Nanobody substitutions against a tail fiber assembly protein

The surface covered by this nanobody was a helical stretch and adjoining loop of a tail fiber assembly protein from Gammaproteobacteria. All structures and binding outcomes described here came from computational prediction rather than measurement.

Target sequence: MKKPEFIEGLHPIIKWAEIRKYRDHLISETDWTQMPDAPLSSAQKTEFANYRQALRDVPNNAGDPDDVEWPEKPAI

Starting nanobody, numbered sequentially rather than by an antibody scheme: EVQLVESGGGVVQPGGSLRLSCAASGFTISGRDMYWYRQAAGIERELIAAIFDRGEIDYVDSVKGRFTISRDNSENTMYLQMNSLRAEDTGLYYCATPDERLRSPLDLYWGQGTLVTVSS

This is the structural model for those sequences.
């Protein structure tokens, strides 16, 4: 799934729906990092947990869907 | 082939109610974004209600509290319950769904529309 890019004329209701879909996609890509046996250090697991929380907060951090800024995924 | 067929339009007095149906064929409406649009004479089609793939629902302010979108997956049909109708609700009502292959909410399949007239 690709990062949303919006063309002129799209209703904000639809833009926010696409943002939430992409947010959920990014969260799901990192589900493995939260498993007890993931091959990650404690510090790395915490970085991904923080990233995942930043993703959950995305719809609340901008009033305009065109102004959404996406958190940076931790490096492995 | 994807088809959407709207029905349930008619003539109603102000304050009245109508229930529109959008029967889908060629795809399953479950897990799909589905929209209602309307078009008054001389105006572009406007979004009025949406039900999204995970069941989240949203409305434009002008219909919020008066219109209720729903779907029945067993009948493969989406509905729009319209209450407290006003003259400004007069128009041609369409259901629409994105073409999932194009992954763009502007590339829509449309029905033919059903006419709603609110007049004294």

In the starting model, binder Y35, L47, F52, D58, V60, P105 and L106 covered a largely hydrophobic patch made of target I7, L10, H11, I13, I14 and A17. Further along the helix, binder D33, R54 and E56 formed salt bridges with target K21, D24 and R20, respectively.

The first variant was D33→T/I57→T. In CDR1, D33 had paired with target K21 while lying near the like-charged E18; I57 in CDR2 had no lasting contact. The pair was expected to enhance affinity greatly and became the current lead. T33 only grazed target A17 and T57 stayed out of contact, but binder F52 now also reached target W16 and R20, while contacts from binder V60 and L106 to target H11 and I7 lapsed. Better seating of F52 may explain the gain, though neither substitution was tested alone.

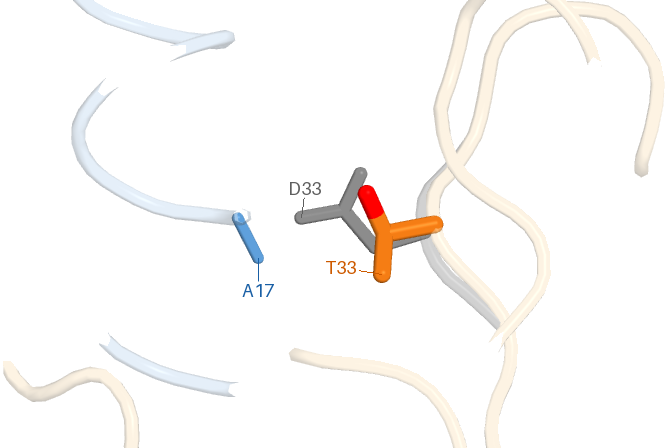
D33→T near target A17, with the old binder laid onto the new pose (old side chain gray, new orange, target residues blue). Dashes in these pictures mark polar contacts in a single prediction; the description keeps to bonds found in a majority of the models.

Next came E56→Y/R103→K. E56 in CDR2 had lain against target R20 in a salt bridge, whereas R103 in CDR3 had no regular partner. This variant was predicted to be deleterious. The binder shifted, Y56 made no lasting contact, and F52 lost target W16 and R20. New contacts, including a salt bridge from binder D53 to target K21, apparently did not compensate.

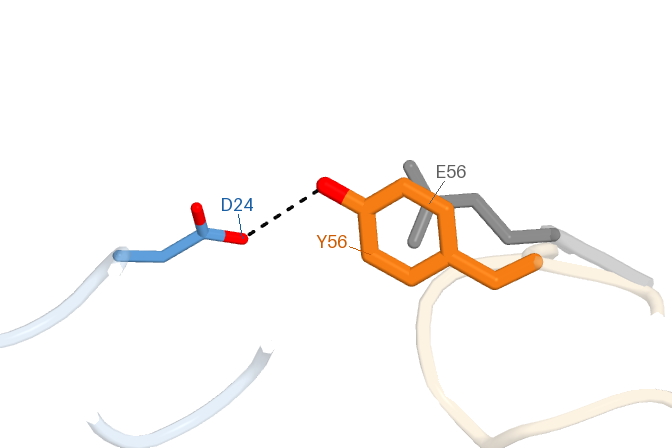
E56→Y with target D24, the old binder laid onto the new pose.

Y35→I changed a CDR1 tyrosine that had brushed target I13, I14 and A17. It was expected to reduce affinity sharply, and the binder could no longer be placed reliably. Such light contacts do not explain the loss, although the ring may have supported the binding face.

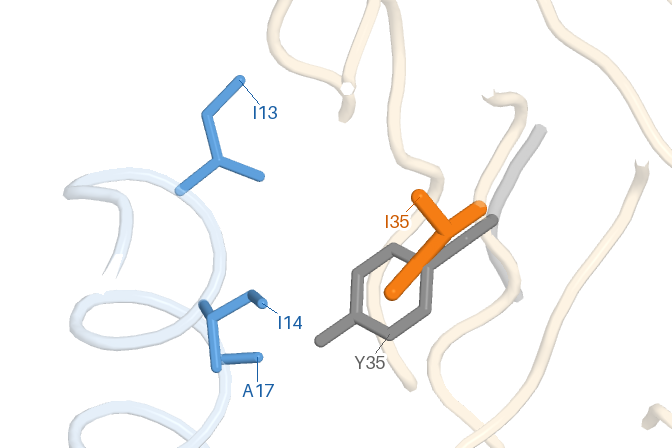
Y35→I beside target I13, I14 and A17.

E56→R reversed the charge that had paired with target R20. The substitution was predicted to be strongly deleterious, and no dependable complex emerged. Setting one arginine against another probably turned attraction into repulsion.

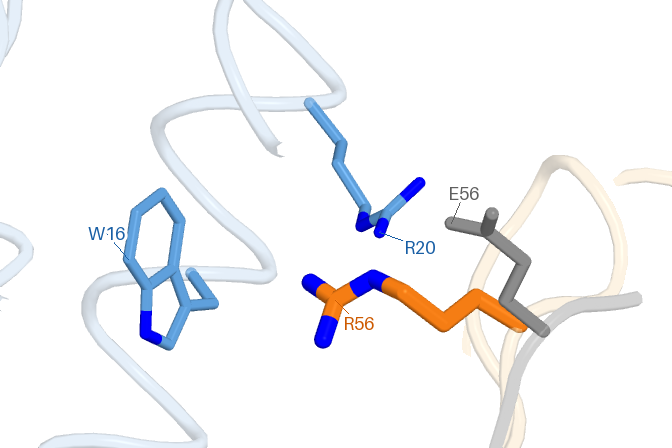
E56→R laid onto the earlier pose, near target W16 and R20.

T33→D/G55→D/R103→K restored aspartate where threonine had grazed target A17, and altered two residues without steady contacts. A large reduction in affinity was expected. D33 again bridged to target K21 near E18, D55 and K103 found no partners, and F52 withdrew from target W16 and R20. This reversal of the first variant's contacts suggested that the K21 bridge was worth less than the aromatic packing.

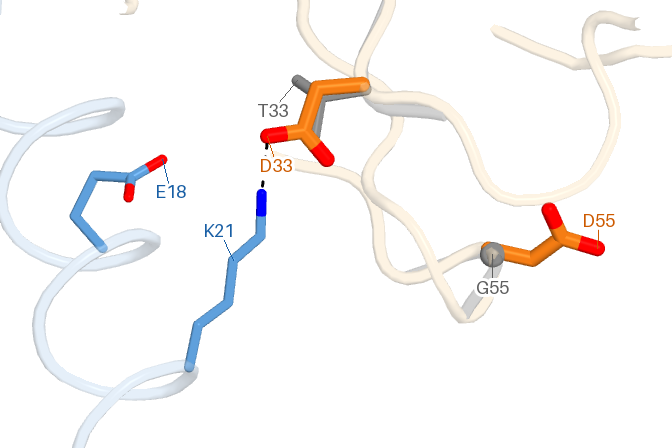
T33→D and G55→D with target E18 and K21, the old binder laid onto the new pose.

E56→Y was then made alone, again replacing the partner of target R20. It was predicted to be highly deleterious. The pose moved, the tyrosine found no partner, and F52 lost target W16 and R20, so the glutamate likely anchored CDR2 in this lead. The milder loss alongside R103→K could not be traced to any contact of that lysine.

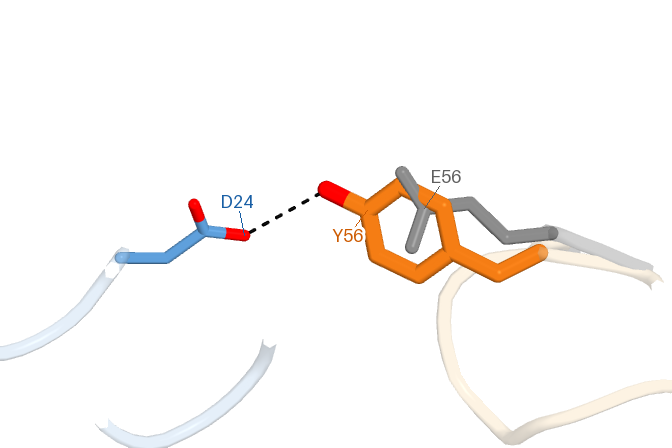
E56→Y alone with target D24, the old binder laid onto the new pose.

A50→L/D58→E/P105→F enlarged three side chains. A50 had skimmed target I13, D58 had rested on it, and P105 in CDR3 had lain against target I14 and E18. Together they were expected to reduce affinity greatly. No reliable pose resulted, perhaps because the hydrophobic patch left little room for added bulk.

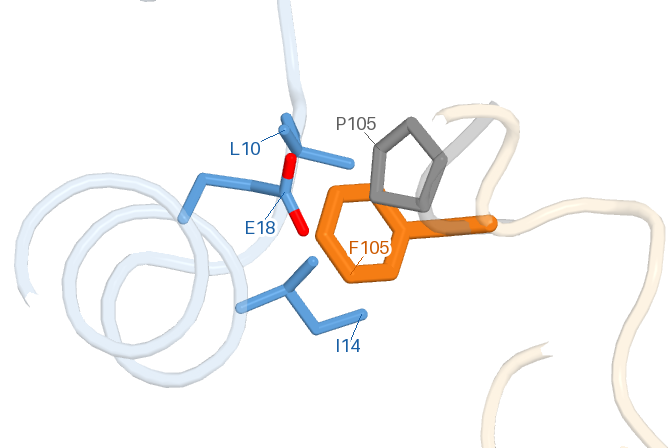
P105→F laid onto the earlier pose, with target L10, I14 and E18.

In T33→D/D53→E/R103→K, the old T33 had lightly touched target A17, D53 had sat near the like-charged target D24, and R103 had been free. The combination was predicted to be deleterious. D33 regained its bridge to target K21, E53 leaned on that lysine, and binder E56 gained a bridge to target R23. E53 still held a negative charge near D24, but the contacts offered no clear reason for the decline.

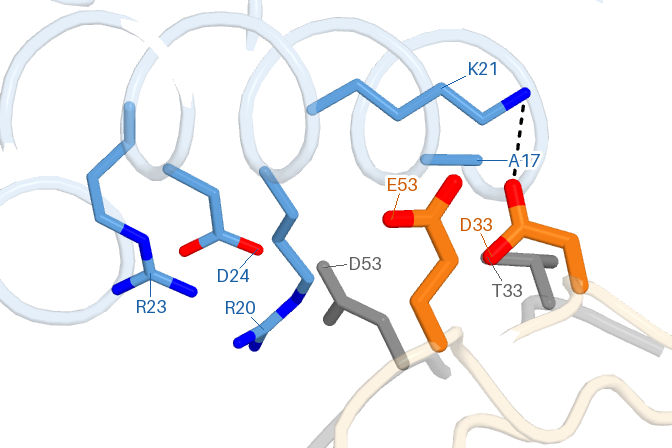
D53→E and T33→D with target A17, K21 and D24.

F52→I/D53→E/R54→F rewrote part of CDR2. F52 had covered target I13, W16, A17 and R20, D53 had neighbored target D24, and R54 had bridged to D24 while close to target R23 and R56. The variant was expected to reduce affinity severely, and its placement was uncertain. Loss of the broad ring at 52 was a plausible cause, inseparable from the other changes.

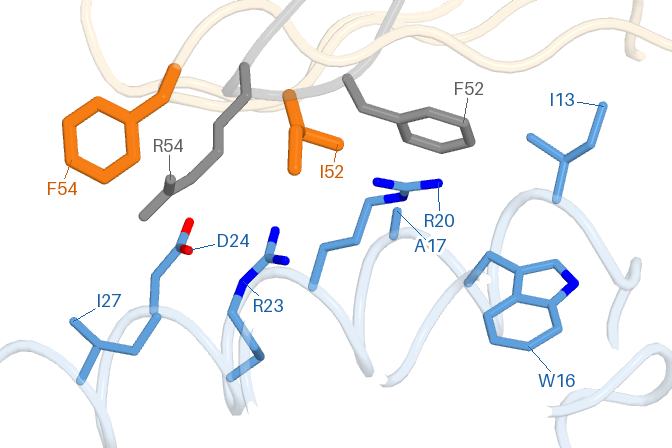
F52→I and R54→F with target I13, W16, R20 and D24.

R54→D reversed the charge of the residue that had paired with target D24 near two target arginines. This was predicted to be strongly beneficial, and it joined T33 and T57 in the current lead. D54 lay against target R20 and formed salt bridges with both R20 and R23, while binder E56 let go of R20. An acid seemed to suit this mainly positive neighborhood much better, even without the D24 bridge.

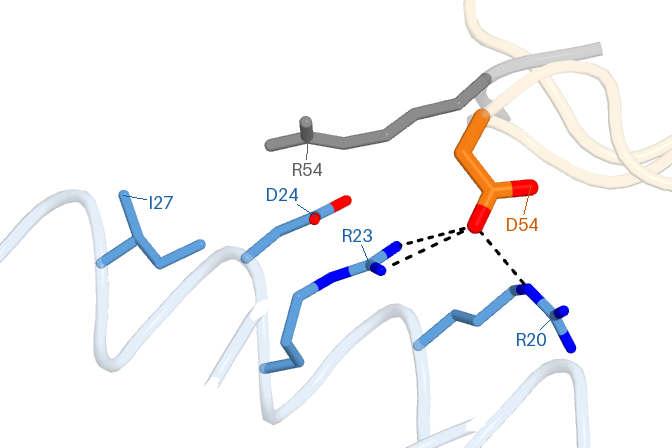
R54→D among target R20, R23, D24 and I27.

F52→Y/D53→W altered the ring spanning target I13, W16, A17 and R20, and an aspartate that now bridged to target R23 near D24. The pair was expected to reduce affinity substantially. Y52 kept the packing and hydrogen-bonded to the backbone of target I13, while W53 met target A17, R20 and K21 and hydrogen-bonded to D24. These additions may have been outweighed by losing the bridge at 53 and the packing of binder D54 against R20.

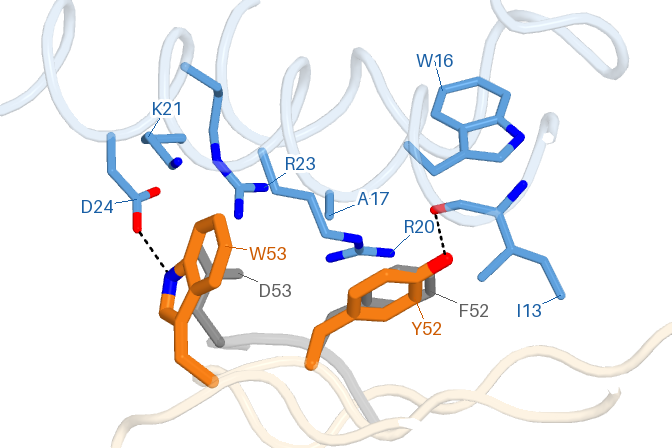
F52→Y and D53→W with target I13, A17, R20, K21 and D24.

P105→R replaced a proline nestled against target L10, I14 and E18. It was predicted to be deleterious. The arginine formed a salt bridge with E18 but left L10 and I14, suggesting that an exposed ion pair was a poor exchange for compact hydrophobic contact.

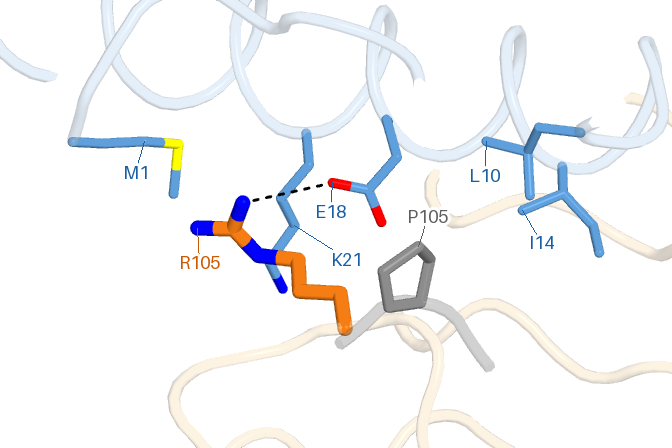
P105→R near target L10, I14 and E18.

D53→N/D54→Q/D58→F removed three acids: D53 had paired with target R23, D54 with target R20 and R23, and D58 had rested on target I13. A steep reduction in affinity was expected, and the model gave no trustworthy arrangement. Losing the partners of both arginines was a likely contributor.

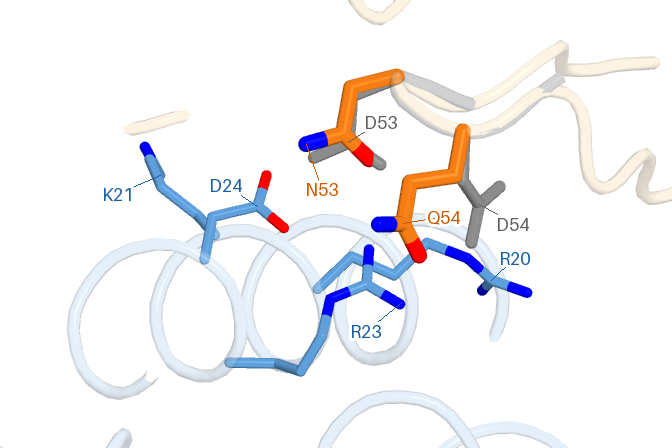
D53→N and D54→Q laid onto the earlier pose, with target R20, R23 and D24.

F52→H/D54→W/Y59→L changed the central ring, the acid bridging target R20 and R23, and a tyrosine grazing target I13. The set was predicted to be markedly deleterious. H52 kept target A17 and R20, hydrogen-bonding to the latter, but lost I13 and W16. W54 merely brushed target D24, and L59 still grazed I13. Binder D53 lost its bridge while E56 picked up both arginines, which apparently could not replace D54 and the hydrophobic ring.

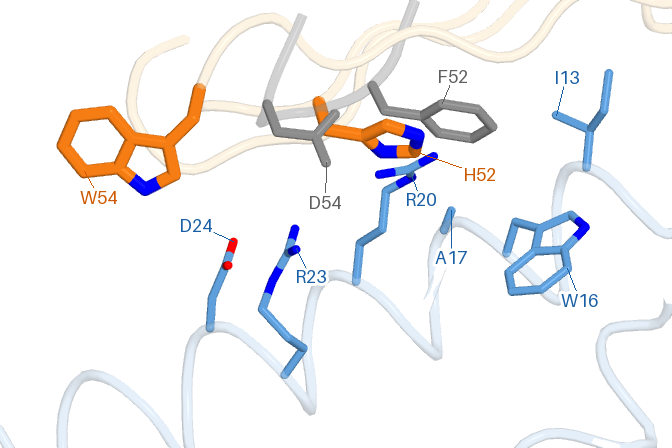
F52→H and D54→W with target I13, W16, R20, R23 and D24.

T33→D/D54→R/G55→D changed the threonine near target A17, the aspartate paired with target R20 and R23, and a glycine without contacts. It was expected to reduce affinity heavily, leaving no credible pose. Returning a positive charge to those arginines probably contributed, as may D33.

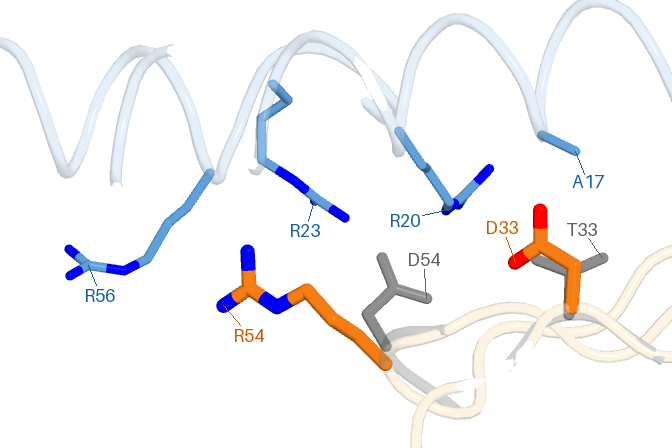
D54→R and T33→D laid onto the earlier pose, with target A17, R20, R23 and R56.

D53→S/G55→D/R103→K replaced the aspartate that had bridged to target R23 beside D24, plus two residues without steady partners. This variant was predicted to be beneficial and became the current lead. S53 hydrogen-bonded to target D24, and D54 kept both salt bridges, though it no longer packed against R20. Because D55 and K103 made no lasting contact, relief of repulsion at 53 was the simplest explanation, but it was not isolated.

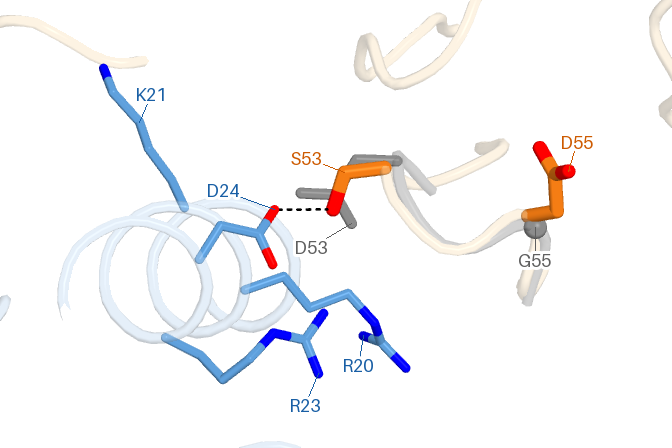
D53→S and G55→D with target R20, K21, R23 and D24.

That lead was the best design overall. Carrying D33→T/D53→S/R54→D/G55→D/I57→T/R103→K, it had a confidently modelled interface and was expected to bind far more strongly than the starting nanobody.

Final sequence: EVQLVESGGGVVQPGGSLRLSCAASGFTISGRTMYWYRQAAGIERELIAAIFSDDETDYVDSVKGRFTISRDNSENTMYLQMNSLRAEDTGLYYCATPDERLKSPLDLYWGQGTLVTVSS

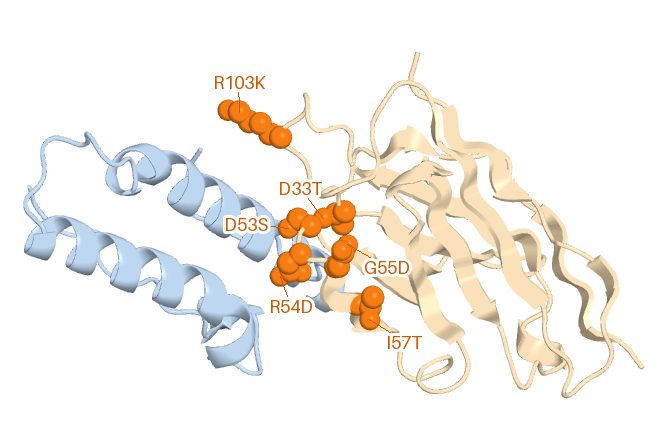
The final complex, with the target pale blue, the binder pale orange and side chains differing from the start as orange spheres.

Overall, the predictions favored a binder with phenylalanine at 52, lying across target I13, W16, A17 and R20, and aspartate at 54, pairing with target R20 and R23. The aspartate was the only gain traced to a single substitution; before it, E56 had supplied the acid for R20 and tolerated neither tyrosine nor arginine. A small, neutral hydrogen-bonding residue at 53 and threonine at 33 were also favored, though only in combinations. Binder L47, D58, P105 and L106 covered the hydrophobic patch around target L10, I13 and I14, and Y35 was best retained. The predictions argued against positive charge facing the target arginines, against combinations adding bulk at 50, 53, 54, 58 or 105, and against giving up hydrophobic packing for salt bridges to target E18 or K21.